An arginine sits on a loop beside a patch of valine, leucine and isoleucine side chains in the target, an anti-sigma factor antagonist from Ignavibacteria bacterium. Here a helical minibinder of 67 residues is edited against it. All structures and binding changes below are a computational model's predictions, not observations.

Target: MTENEQITERLVDETLIVALSGQFTGGEESEAFQTVLQRALVNGSKTVVVDLERVAYINSSFIGGLLAAHTSISRKGGAIVLCNVPEALQQILHVTRLDNVFDSYSSVDEALDAHNNDQ

Starting binder: SKSAEKEAKLEKITKEHREMKQKLLKKLKTTDDEEEIAKLLKEIKEILKIMFDAPQELVKKAKKHDQ

Folding the sequences together gives this model.
Amino acid sequence: MTENEQITERLVDETLIVALSGQFTGGEESEAFQTVLQRALVNGSKTVVVDLERVAYINSSFIGGLLAAHTSISRKGGAIVLCNVPEALQQILHVTRLDNVFDSYSSVDEALDAHNNDQ
Amino acid sequence: SKSAEKEAKLEKITKEHREMKQKLLKKLKTTDDEEEIAKLLKEIKEILKIMFDAPQELVKKAKKHDQ
């Protein structure tokens, strides 16, 4: 059931950290990622940090799904942010002007600092 | 002139796609209707295929031929 080694989850305070690895091109691995994001939305997570350090390749299907999830969680007052974005992906986000849509940080710790809840 | 003409045409197509994408993203931020959201996301995904996948395919082909 959760035999997808391309996705790991960990919770830090009220922030879900989702680490991705390998390729995400719209198959079962992308569906598994969407399931994780939907679960975070239902459970009311405030911030989801997507760690892209080990991502080797993505396509437009992955980006579209990420945008859809970002739209949904933002409407409920949450946030999806990126971190450790590989240089090749940074270039693609820049030329598509998506770097203005997704907040991105150089590390998980920076993402946590920027979006921590003062409680 | 030949190279400049190709560059100008490609830049125009890319600019038009970027502008349409930004317009759709702006609408997406303000729309609450689930059907409209789904339509906007579908339109944005089609633009991303053009802007995102095509450049990656060109880079792959160029690397095969370079070496």

Every swap is made in the binder, on the best design so far. The starting design has no reliably modelled position on the target.

## Candidate 1

What does swapping isoleucine 44 to threonine do? Predicted binding is reduced. The second helix trades a hydrophobic side chain for a smaller, polar one, but neither version docks convincingly, so contacts cannot explain the result.

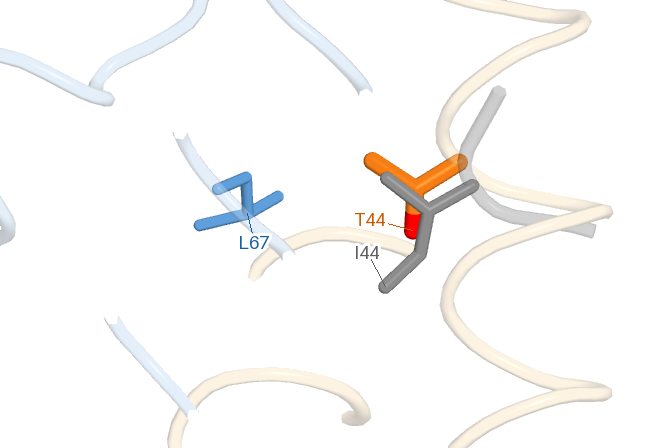
Isoleucine 44 to threonine near Leu67, with the old side chain gray, the new one orange and target residues blue. Each close-up shows one of several predicted models, with close polar atoms joined by dashes; a bond that most other predictions lack is treated as absent in the text.

## Candidate 2

How about isoleucine 37 to arginine with leucine 48 to tyrosine? This is expected to be a weaker binder. The swaps add charge and aromatic bulk to the second helix, but placement remains uncertain and neither can be singled out.

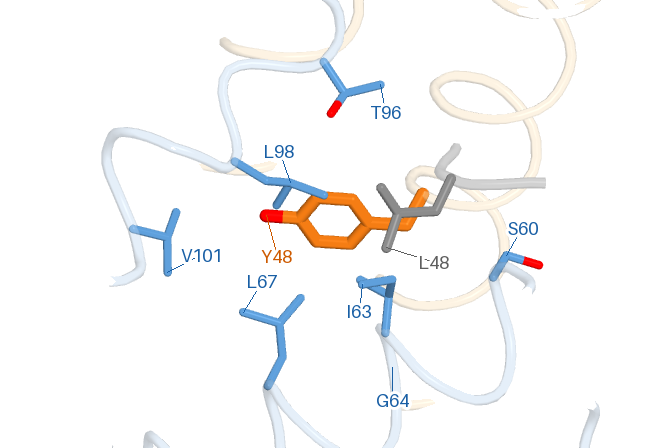
Leucine 48 to tyrosine, with the target's Ile63, Leu67 and Leu98.

## Candidate 3

What follows from arginine 18 to glutamine with methionine 51 to leucine? Predicted binding is improved, and both swaps carry forward. A credible complex emerges, with Gln18 hydrogen bonding to the backbone of the target's Val95, while Leu51 makes no consistent contact. Removing a positive charge near the target's Arg97 may help, though the swaps' effects cannot be separated.

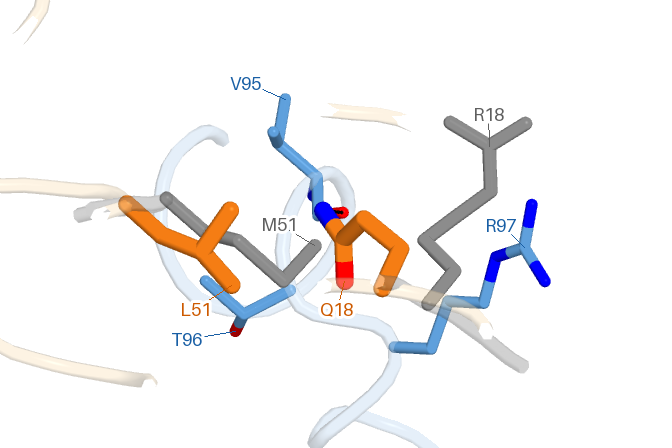
Arginine 18 to glutamine and methionine 51 to leucine, with the target's Val95, Thr96 and Arg97.

## Candidate 4

What about isoleucine 37 to aspartate with leucine 48 to threonine? A weaker binder is expected. Ile37 rests against the target's Arg75 and Leu48 against its Ile63, but with the polar replacements no dependable complex forms. Lost hydrophobic packing is a plausible cause, even though aspartate could in principle pair with arginine.

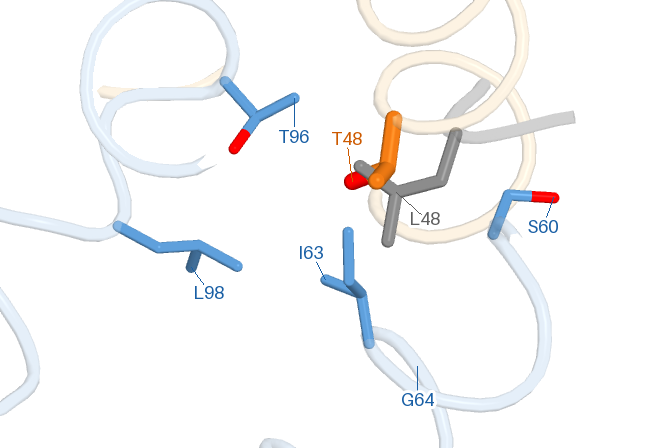
Leucine 48 to threonine, with the target's Ile63, Thr96 and Leu98.

## Candidate 5

How does proline 55 to histidine fare? It is expected to be a stronger binder and becomes the best design so far. Proline has no lasting target contact, whereas histidine lies against the target's Val95. Removing proline may also ease the helix. The gain comes despite the binder's Leu48 and Phe52 losing contact with the target's Ile63.

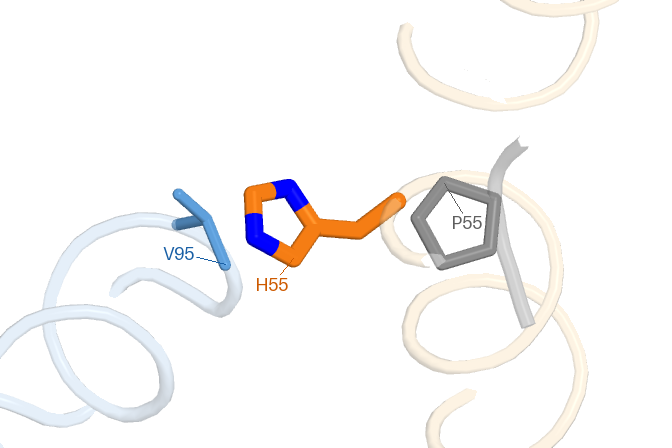
Proline 55 to histidine near the target's Val95, with the old binder superimposed on the new pose.

## Candidate 6

What happens with isoleucine 37 to phenylalanine and isoleucine 44 to leucine? Predicted binding is sharply reduced. The isoleucines meet the target's Arg75 and Leu67 respectively, and the variant cannot be placed reliably. Both replacements are hydrophobic, so shape may matter at one or both positions.

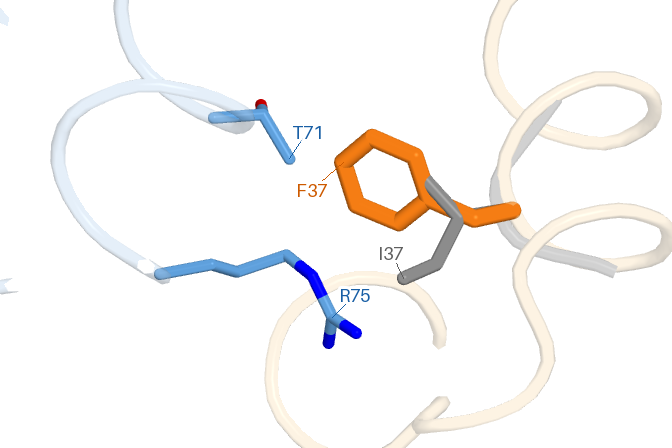
Isoleucine 37 to phenylalanine near the target's Thr71 and Arg75, with the variant overlaid on the earlier pose.

## Candidate 7

And glutamine 18 to glutamate with lysine 21 to arginine? This is expected to be a much weaker binder. On the first helix, Gln18 and Lys21 hydrogen bond to the backbone of the target's Val95 and Thr96. After the swaps, docking is uncertain. Glutamate cannot donate a hydrogen bond, and arginine's broader tip may fit poorly.

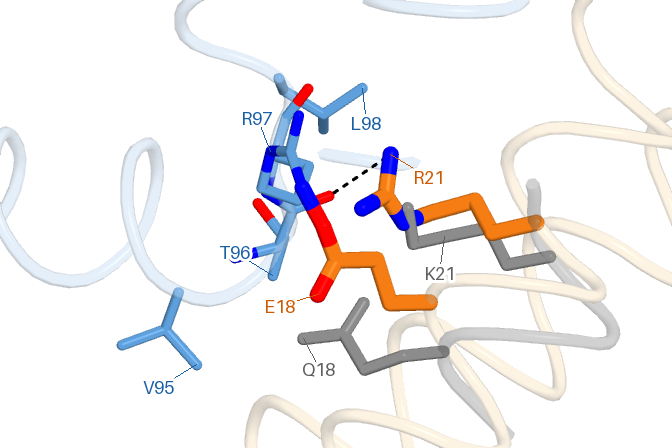
Glutamine 18 to glutamate and lysine 21 to arginine, with the target's Val95, Thr96 and Arg97.

## Candidate 8

What comes of leucine 51 to lysine? Predicted binding is greatly reduced. Leucine only grazes the target's Thr96, yet with lysine the complex becomes doubtful. So light a contact explains little, but a charge may be costly beside the target's largely nonpolar patch.

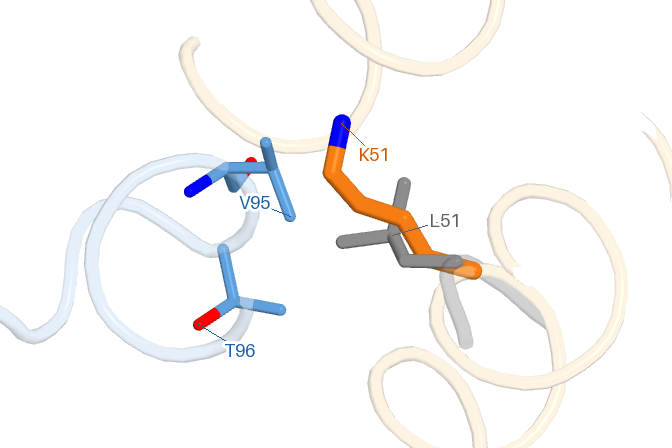
Leucine 51 to lysine, with the target's Val95 and Thr96.

## Candidate 9

What does glutamine 18 to glutamate do alone? Predicted binding is reduced. Glu18 still touches the target's Arg97 but gives up the backbone bond to Val95 and contact with Thr96. The binder's Leu48 also leaves Thr96, while it and Phe52 regain Ile63. Glutamine's amide donor probably matters, and the steeper fall in candidate 7 suggests that Arg21 adds a further penalty.

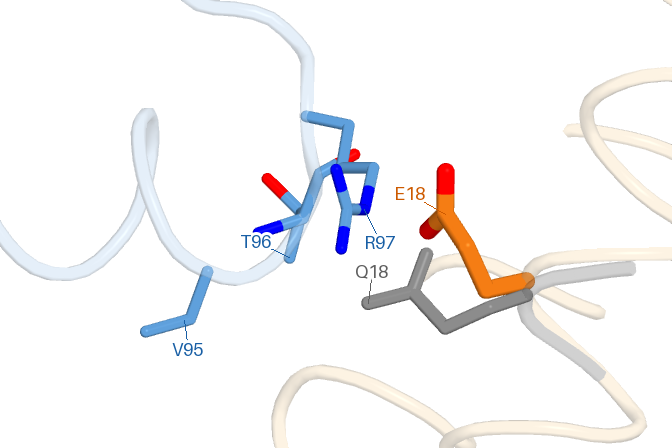
Glutamine 18 to glutamate, with the target's Val95, Thr96 and Arg97.

## Candidate 10

How do isoleucine 37 to tyrosine and leucine 41 to serine fare together? A far weaker binder is expected. Ile37 leans on the target's Arg75 and Leu41 covers its Leu67 and Ala68, whereas the variant finds no trustworthy position. Tyrosine may crowd the interface, or serine may leave nonpolar surface bare.

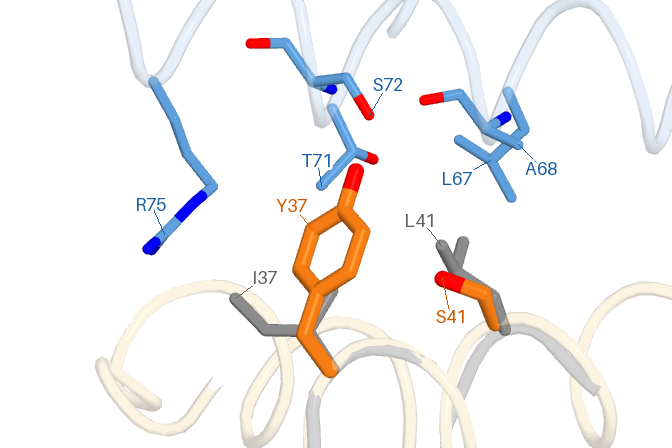
Isoleucine 37 to tyrosine and leucine 41 to serine near the target's Leu67, Ala68 and Arg75, overlaid on the earlier pose.

## Candidate 11

What about threonine 14 to isoleucine? Predicted binding is improved, and the swap is kept. Threonine makes no regular contact, and isoleucine just brushes the target's Val95. Nearby, the binder's Gln18 gains a hydrogen bond to the target's Arg97 and Lys21 settles against that residue, so the benefit may be partly indirect.

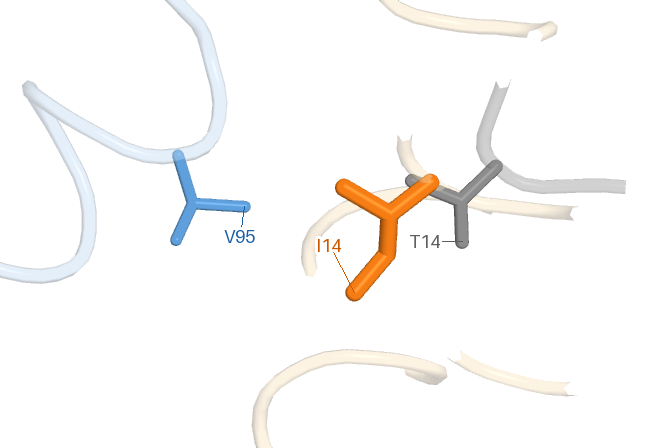
Threonine 14 to isoleucine, with the target's Val95.

## Candidate 12

What is the effect of phenylalanine 52 to histidine? The result is expected to be a much weaker binder. Phe52 nestles against the target's Ile58, Asn59, Ser60 and Ile92, while the histidine variant has no convincing placement. The smaller, more polar ring probably suits this surface poorly.

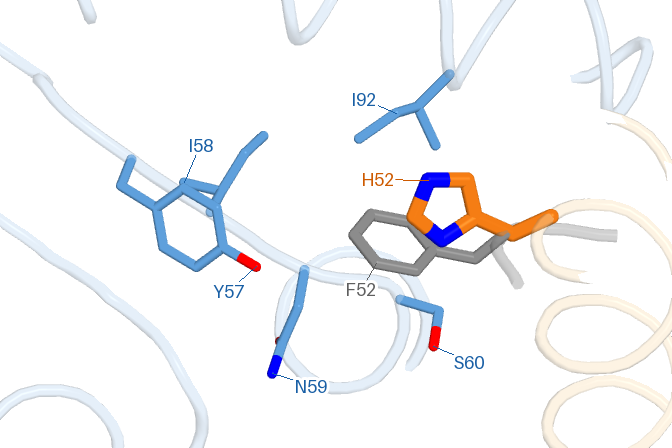
Phenylalanine 52 to histidine, with the target's Ile58, Asn59, Ser60 and Ile92.

## Candidate 13

What happens with lysine 21 to glutamine and leucine 48 to isoleucine? Predicted binding is greatly improved, and both swaps join the best design so far. Gln21 keeps lysine's backbone bond to the target's Thr96 without a positive charge near Arg97, though it no longer packs against either. Ile48 retains the target's Ile63 and Leu98, trading Thr96 for Ser60.

The first helix's contacts shift too. The binder's Gln22 and Leu25 reach the target's Arg97, and Leu25 moves from Leu67 to Leu98. The binder's Leu28 eases off the target's Thr71, and Thr31 loses its backbone bond to Arg75. Less repulsion and a better fit may both contribute, but neither swap is tested alone.

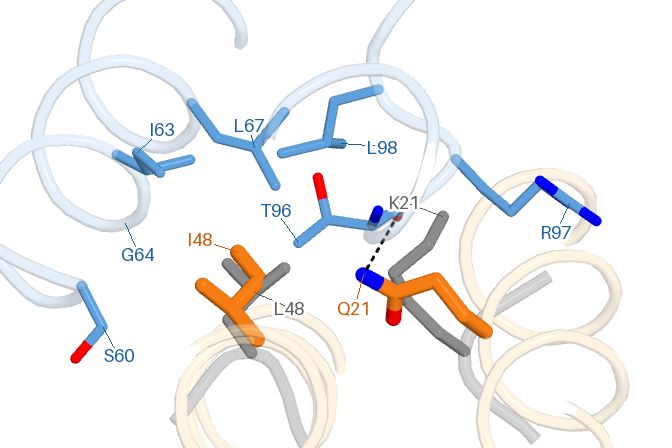
Lysine 21 to glutamine and leucine 48 to isoleucine, with the target's Ser60, Ile63, Thr96, Arg97 and Leu98.

## Candidate 14

How does phenylalanine 52 to methionine compare? Predicted binding is essentially unchanged, and Phe52 stays. Methionine keeps the target's Asn59, Ser60 and Ile92 but misses Ile58 and Ile63. Taken with the histidine result, this suggests that hydrophobic bulk matters more here than a ring.

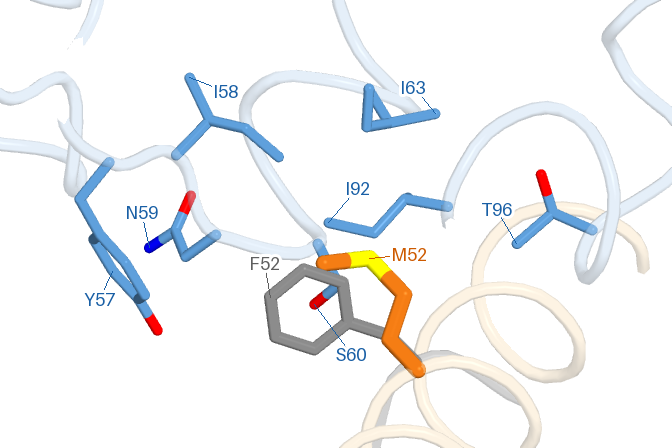
Phenylalanine 52 to methionine, with the target's Ile58, Ser60, Ile63 and Ile92.

## Candidate 15

And glutamine 56 to methionine? Predicted binding is about the same, so the swap is not kept. Glutamine skims the target's Tyr57 and Ile92, while methionine sits more firmly on Ile92. Extra packing at this apparent edge of the interface seems to add little.

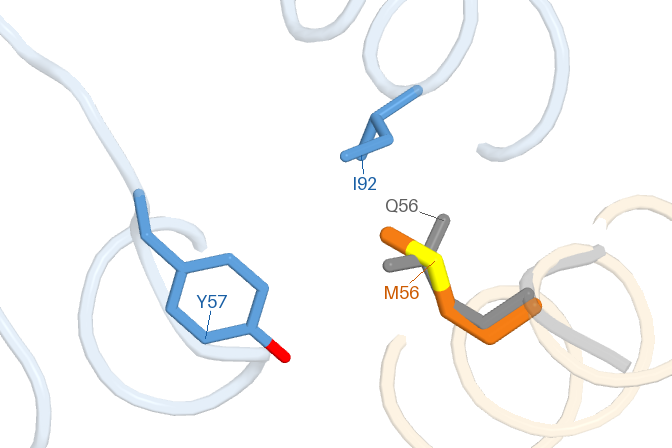
Glutamine 56 to methionine, with the target's Tyr57 and Ile92.

## Candidate 16

What results from glutamine 18 to aspartate with leucine 28 to serine? This is expected to be a far weaker binder. Asp18 forms a salt bridge with the target's Arg97 but lacks glutamine's backbone bond to Val95. Ser28 loses leucine's light touch on the target's Leu67 and Thr71. Other contacts rearrange, with the binder's Leu51 leaving Val95 and Phe52 leaving Ile58. Either swap could be responsible, but the salt bridge does not make up the loss.

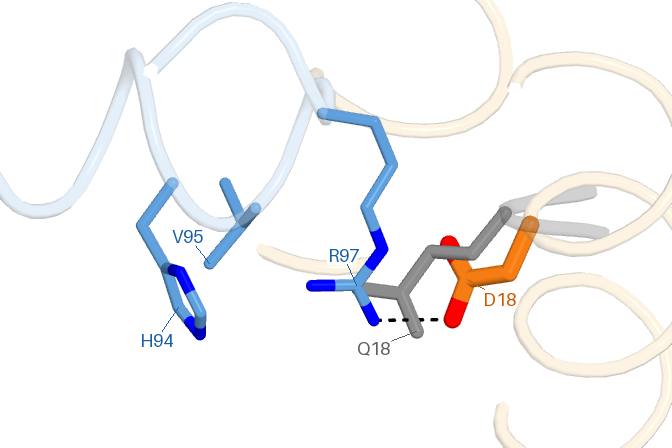
Glutamine 18 to aspartate, with the target's His94, Val95 and Arg97.

## What the target wants

The best design overall is candidate 13, which is expected to be a far stronger binder than the start and has a confidently modelled interface. It carries the new residues Ile14, Gln18, Gln21, Ile48, Leu51 and His55.

Its sequence: SKSAEKEAKLEKIIKEHQEMQQKLLKKLKTTDDEEEIAKLLKEIKEIIKILFDAHQELVKKAKKHDQ

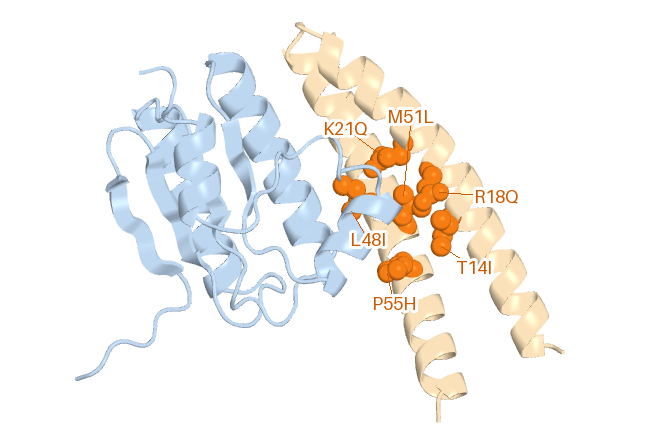
The final complex, with the target pale blue, the binder pale orange and side chains that differ from the start as orange spheres.

On the binder's first helix, the predictions favor neutral hydrogen bond donors: Gln18 and Gln21 for the target's backbone at Val95 and Thr96. Beside them, Leu25 covers the target's Arg97, Leu98 and Val101, and isoleucine beats threonine at position 14.

On the second helix, they favor a hydrophobic face. Ile37 meets the target's Arg75, Leu41 and Ile44 its Leu67, and Ile48 its Ile63 and Leu98. Leu51 and His55 rest on the target's Val95, and position 52 takes phenylalanine or methionine against its Ile92.

The predictions argue against acidic residues at binder position 18, lysine at 51, histidine at 52 and proline at 55. Arginine at 21 and aromatic or charged residues at 37 also look unfavorable, although those appear only in paired swaps.